The target is a glutaredoxin family protein from an Acidobacteriota bacterium.

Target sequence: MDKVKVYGADWCGDTKRTLKYLDNLGVAYDYINVEQDEQASEWVKQQNDGKERKPTVKVGEHVLSVPSDQELESALRAEGALKA

Starting nanobody, numbered sequentially along the chain: QVQLVESGGGSVQAGGSLRLSCAASGNTFSINFMGWFRQAPGKEREGVAALNTITGTTYYADSVKGRFTVSLDNAKNTVYLQMNSLKPEDTALYYCAAARRGGYNLLTSPGLYDYWGQGTQVTVSA

Backbone model:
Amino acid sequence: MDKVKVYGADWCGDTKRTLKYLDNLGVAYDYINVEQDEQASEWVKQQNDGKERKPTVKVGEHVLSVPSDQELESALRAEGALKA
Amino acid sequence: QVQLVESGGGSVQAGGSLRLSCAASGNTFSINFMGWFRQAPGKEREGVAALNTITGTTYYADSVKGRFTVSLDNAKNTVYLQMNSLKPEDTALYYCAAARRGGYNLLTSPGLYDYWGQGTQVTVSA
Repeated sequence: MDKVKVYGADWCGDTKRTLKYLDNLGVAYDYINVEQDEQASEWVKQQNDGKERKPTVKVGEHVLSVPSDQELESALRAEGALKA
Repeated sequence: QVQLVESGGGSVQAGGSLRLSCAASGNTFSINFMGWFRQAPGKEREGVAALNTITGTTYYADSVKGRFTVSLDNAKNTVYLQMNSLKPEDTALYYCAAARRGGYNLLTSPGLYDYWGQGTQVTVSA
């Protein structure tokens, strides 16, 4: 299931934290480096009042800006991407 | 498009060491995992070691923990597998693989890897 996309940058500590969290949970995701993808960068800005907030995480229809691990877990459970 | 080329395979006596290399070229910026799989004759392909290229986190199969080390040289876009204390059961065709997708258990799910090398043979004699 391709319900999770992480938009971020390789140098960004919050991006790395979020990727490690998803890896530890075993949740499949696509990682999009916004420094290498102008369309993705513009999309992220459109979600965040013109600001390129990193990471921006799409979980199904939900878009989360720099979420905590707890916020991300809640969204994953709501979208059925996380199993007990 | 990403191309992967393995090297470093060969024959060695048990207890010996080998270092495999996998040079990546093309659009490598979107690669999240790079890893090593192996397949012995008559067996299913199994994950050996992998590295999250963004976070630096490494993952190993239980059968190789403590003996094998995966590492990445970003300057050369090359992933390495250092194999120490080799055993005859390590004999296999070793493949380098790369994936755009992340997630736990990529060692057990070869179908999630987008790109594969041609393989390099490792033979360990008793």

All structures and binding outcomes described here are computed, not measured.

The first mutant is Phe29Leu/Arg101Leu. In the starting nanobody, Phe29 of CDR1 rests against target Gln36, and Arg101 of CDR3 forms salt bridges with target Asp2 and Asp30. Predicted affinity decreases sharply, and the model cannot place the mutant reliably. Leucine has no charge to offer the aspartates, a plausible cause, although the smaller side chain at 29 may share the blame.

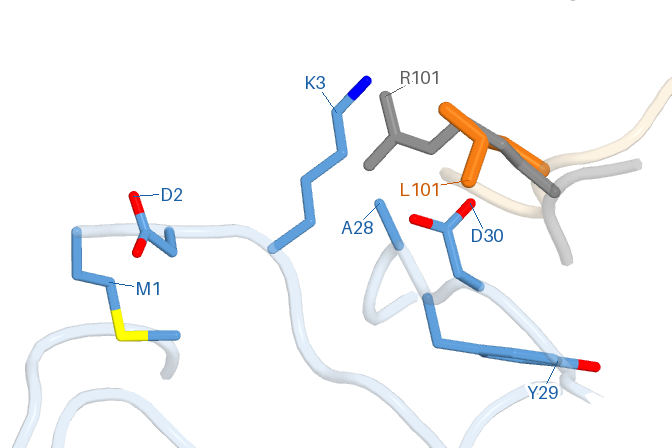
Arg101Leu near target Asp2 and Asp30, with the old side chain gray, the new one orange and target residues blue. These views use one predicted model apiece and draw its polar contacts as dashes; the description keeps to bonds found in a majority of the models.

Arg101Thr changes the same salt-bridging residue on its own. This mutant underperforms the start in silico and has no dependable binding pose. Threonine is polar but short and neutral, so the site probably needs arginine's charge, its reach, or both.

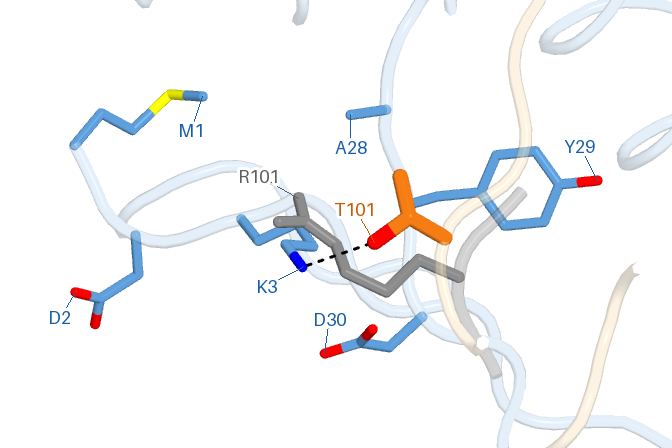
Arg101Thr with target Asp2, Tyr29 and Asp30.

Arg101Lys/Gly103Arg pairs a different cation at 101 with a substitution at CDR3 Gly103, whose backbone hydrogen-bonds to target Asp23. By the model, the mutant is far less likely to bind, and its placement is uncertain. Lysine may be a poor stand-in for the forked guanidinium group, or the loop may lack room for arginine at 103.

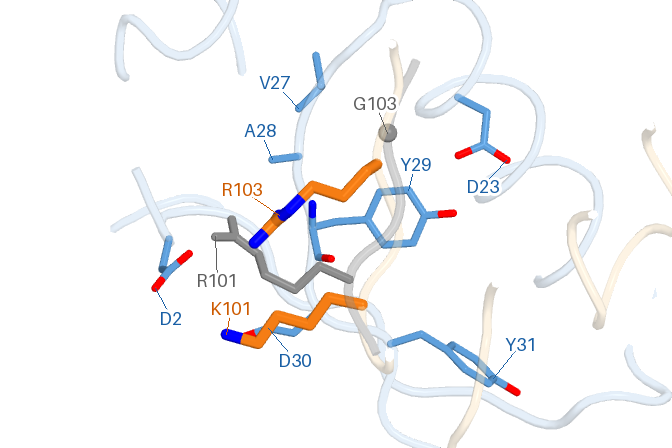
Arg101Lys/Gly103Arg laid onto the starting pose, near target Asp2, Asp23 and Asp30.

Asn32Leu/Tyr59Trp alters two peripheral residues: CDR1 Asn32 grazes target Tyr31, and CDR2 Tyr59 grazes target Asp23. The mutant scores above the start and becomes the working design. Leu32 now lies against target Tyr29 and Tyr31, while Trp59 presses on Asp23. Leucine suits aromatic faces and the larger indole can close a gap, so either substitution could account for the gain.

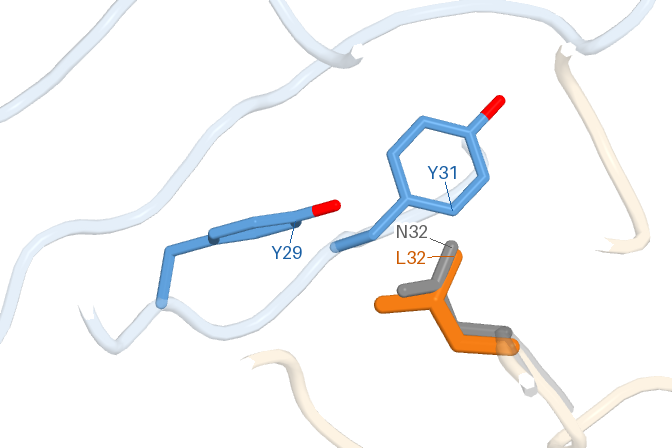
Asn32Leu beside target Tyr29 and Tyr31.

Next comes Tyr104Ser in CDR3, where the working design's tyrosine leans on target Gly26 and Lys83. Predicted affinity increases, and the substitution is carried forward. Ser104 stays against Gly26 and forms a hydrogen bond with it, main chain to main chain. A small residue may let the two loops approach more comfortably.

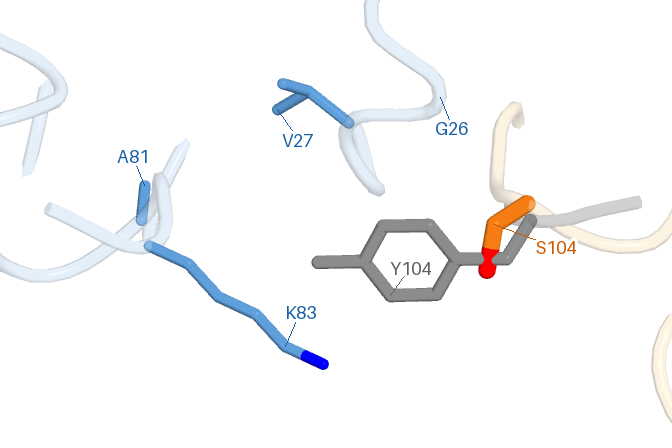
Tyr104Ser near target Gly26 and Lys83.

Gly102His adds a side chain to a CDR3 residue whose backbone hydrogen-bonds to that of target Tyr29. The mutant scores far below the working design. His102 keeps that bond, touches Tyr29 and gains a hydrogen bond to the backbone of target Val27, but the binder's Ser104 comes away from Gly26. The added contacts may come at the cost of a loop shape that glycine permits.

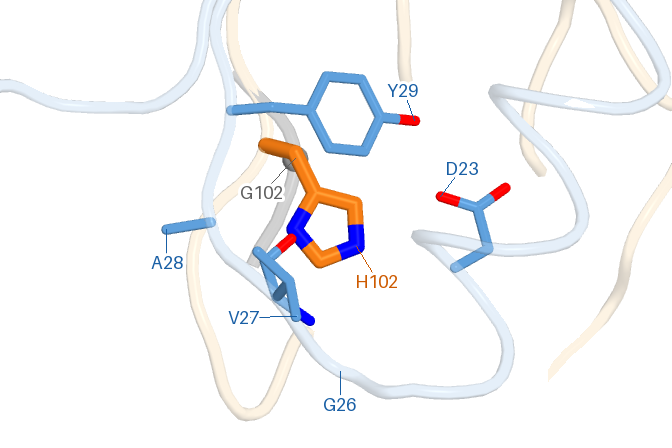
Gly102His with target Gly26, Val27 and Tyr29.

Phe29Tyr puts a hydroxyl on the binder ring that meets target Gln36. Predicted affinity is essentially unchanged, and phenylalanine is retained. The tyrosine only brushes Gln36, suggesting that close packing here contributes little.

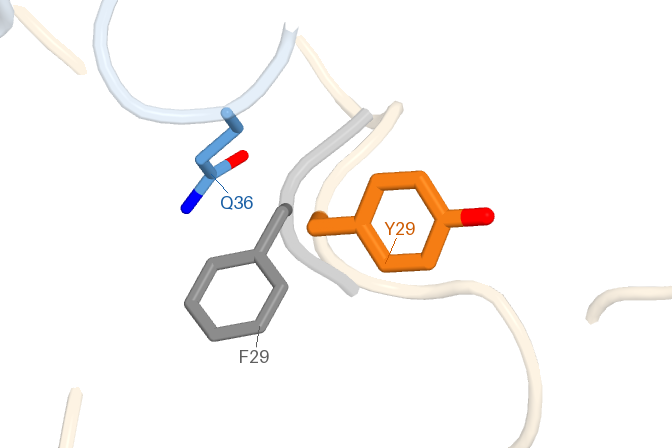
Phe29Tyr beside target Gln36.

Leu32Ile/Gly102Tyr changes both the leucine lying on target Tyr29 and Tyr31 and the glycine bonded to the Tyr29 backbone. It underperforms badly in silico, yielding no trustworthy complex. A ring at 102 may disturb the loop, as histidine seemed to, though isoleucine's different branching could also matter.

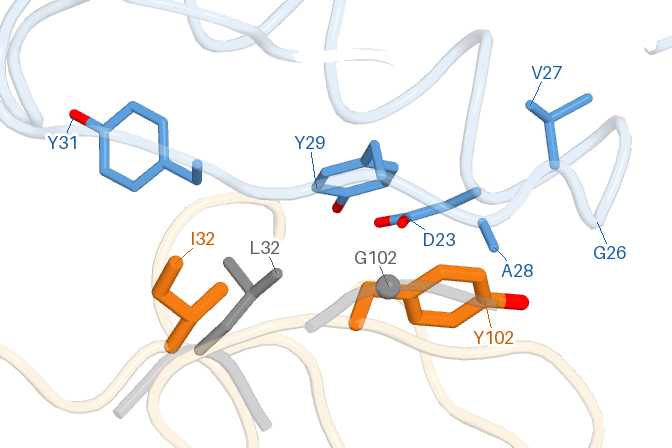
Leu32Ile/Gly102Tyr near target Val27, Tyr29 and Tyr31.

In Thr55Asn/Arg101Met, the original CDR2 threonine sits against Lys16, Leu19 and Lys20 of a target helix, and the arginine's salt bridge is now with Asp30 alone. This mutant is much less likely to bind, by the model, which finds no settled orientation for it. Methionine offers length without charge, and asparagine lacks threonine's methyl group; either loss could be responsible.

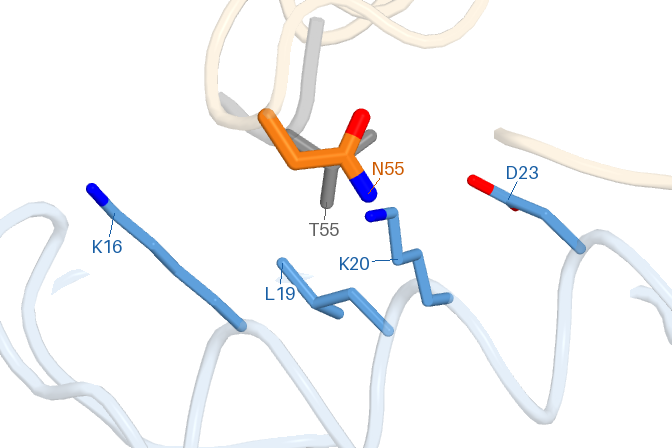
Thr55Asn laid onto the working design's pose, beside target Lys16, Leu19 and Lys20.

Asn52Glu/Ile54Leu also concerns CDR2. Asn52 hydrogen-bonds to target Asp23, and Ile54 nestles among target Asp10, Leu19 and Tyr31. Predicted affinity decreases steeply, and no reliable pose emerges. Glutamate would replace a hydrogen-bond donor with a negative charge beside Asp23, making repulsion a likely explanation, but leucine's effect cannot be separated.

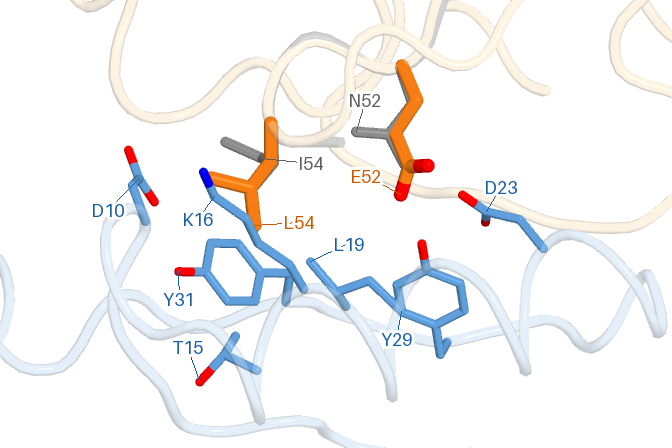
Asn52Glu/Ile54Leu laid onto the working design's pose, near target Asp10, Leu19, Asp23 and Tyr31.

Leu32Tyr places an aromatic ring where leucine contacts target Tyr29 and Tyr31. The result scores well below the working design. Of those two contacts, only Tyr31 remains, and the interface rearranges. The binder's Asn52 gains a hydrogen bond to Tyr29, and Thr55 and Thr57 bond to Asp23, while Phe33 leaves Asp23 and Thr55 leaves Lys16. The new bonds apparently do not repay the lost packing.

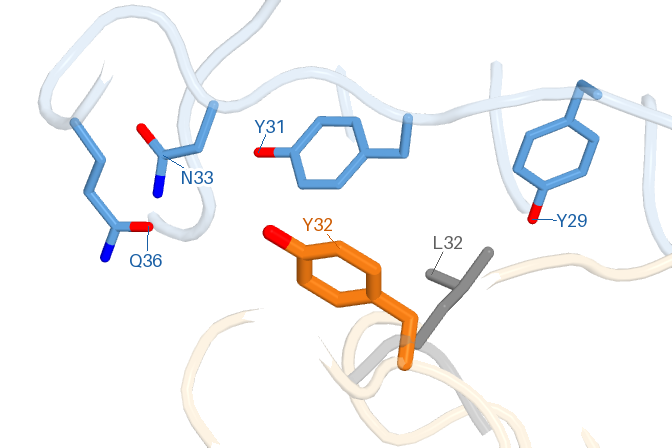
Leu32Tyr with target Tyr29 and Tyr31.

Arg101Pro replaces the side chain that lies along target Asp30 and pairs with its charge. In silico it underperforms by a wide margin, with no credible docked structure. Proline removes the salt bridge and may also constrain the backbone next to the binder's Gly102.

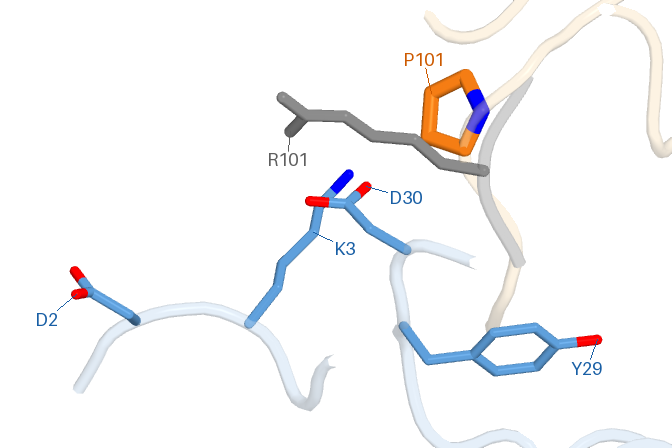
Arg101Pro near target Asp2 and Asp30.

Leu32Asn restores the starting residue at the position facing target Tyr29 and Tyr31. Predicted affinity decreases greatly. Asn32 touches only Tyr31, the binder's Phe33 shifts from Asp23 to Tyr29, and new hydrogen bonds join Asn52 to Tyr29 and Thr55 to Asp23. This reversal shows that leucine matters in its own right. Since tyrosine causes a similar rearrangement, a medium-sized aliphatic residue probably helps seat CDR1.

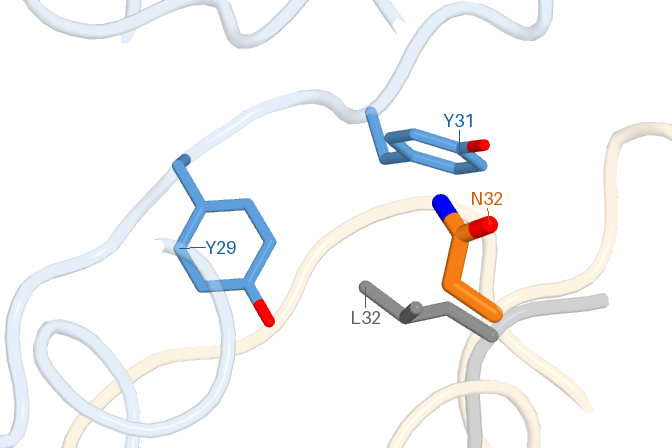
Leu32Asn beside target Tyr29 and Tyr31.

Phe29Asn/Ile54Tyr exchanges the ring at target Gln36 and the isoleucine among target Asp10, Leu19 and Tyr31. The model rates this mutant far less likely to bind and leaves its position unresolved. Tyrosine may be too bulky for the isoleucine's niche, though losing the ring at 29 could contribute.

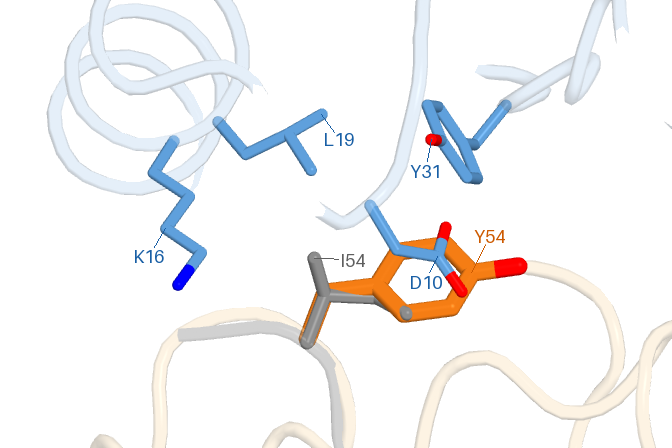
Ile54Tyr laid onto the working design's pose, among target Asp10, Leu19 and Tyr31.

Phe33Tyr adds a hydroxyl to the CDR1 ring that rests on target Asp23. The mutant strongly outperforms the working design in silico and takes its place. Tyr33 preserves the packing and adds a hydrogen bond to Asp23, although the binder's Leu32 loses contact with Tyr31. The likely advantage is that a carboxylate covered by a nonpolar ring now receives a donor from that same residue.

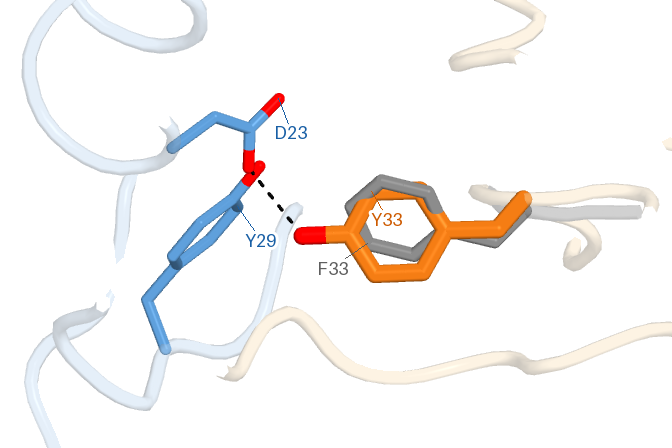
Phe33Tyr with target Asp23 and Tyr29.

Phe29Pro/Gly103Ser alters the binder's contact with target Gln36 and a glycine that now only skims target Gly26, Val27 and Ala28. It scores far below the working design. Pro29 hardly reaches Gln36, Ser103 lightly touches Gly26 and Ala28, and Tyr33 gains a hydrogen bond to target Tyr29. These modest contact changes do not explain the drop; altered backbone preferences in either loop might.

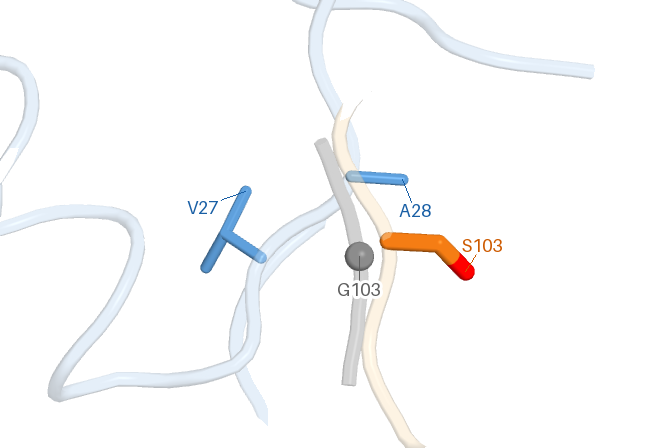
Gly103Ser near target Val27 and Ala28.

The best design carries Asn32Leu/Phe33Tyr/Tyr59Trp/Tyr104Ser. It has a confidently modelled interface and far outperforms the starting nanobody in silico.

Final sequence: QVQLVESGGGSVQAGGSLRLSCAASGNTFSILYMGWFRQAPGKEREGVAALNTITGTTWYADSVKGRFTVSLDNAKNTVYLQMNSLKPEDTALYYCAAARRGGSNLLTSPGLYDYWGQGTQVTVSA

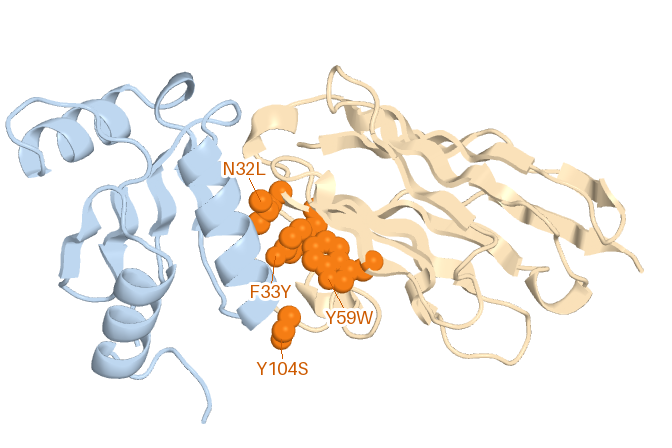
The final complex, with the target pale blue, the binder pale orange and side chains that differ from the start as orange spheres.

The predictions favor a binder that surrounds target Asp23 with hydrogen-bond donors and aromatic rings: Tyr33 supplies both, Asn52 a donor and Trp59 a ring, though the tryptophan's own contribution is untested. Along the neighboring stretch of the target, they favor leucine at binder position 32 against Tyr29, glycine at 102 for backbone pairing with Tyr29, and arginine at 101 for Asp30. A small serine at 104 suits the Gly26 loop. The compact Ile54 and Thr55 cover the patch around target Leu19, although both are varied only in double mutants. Position 29 accepts phenylalanine or tyrosine opposite Gln36.

The predictions argue against removing Arg101, enlarging Gly102, or putting asparagine or tyrosine at 32. Less certainly, because the evidence comes from paired substitutions, they disfavor an acid at 52, extra bulk at 54 and any side chain at 103. Additional hydrogen bonds appear to help when the surrounding fit is largely preserved, and not when they come with a displaced loop or a rearranged interface.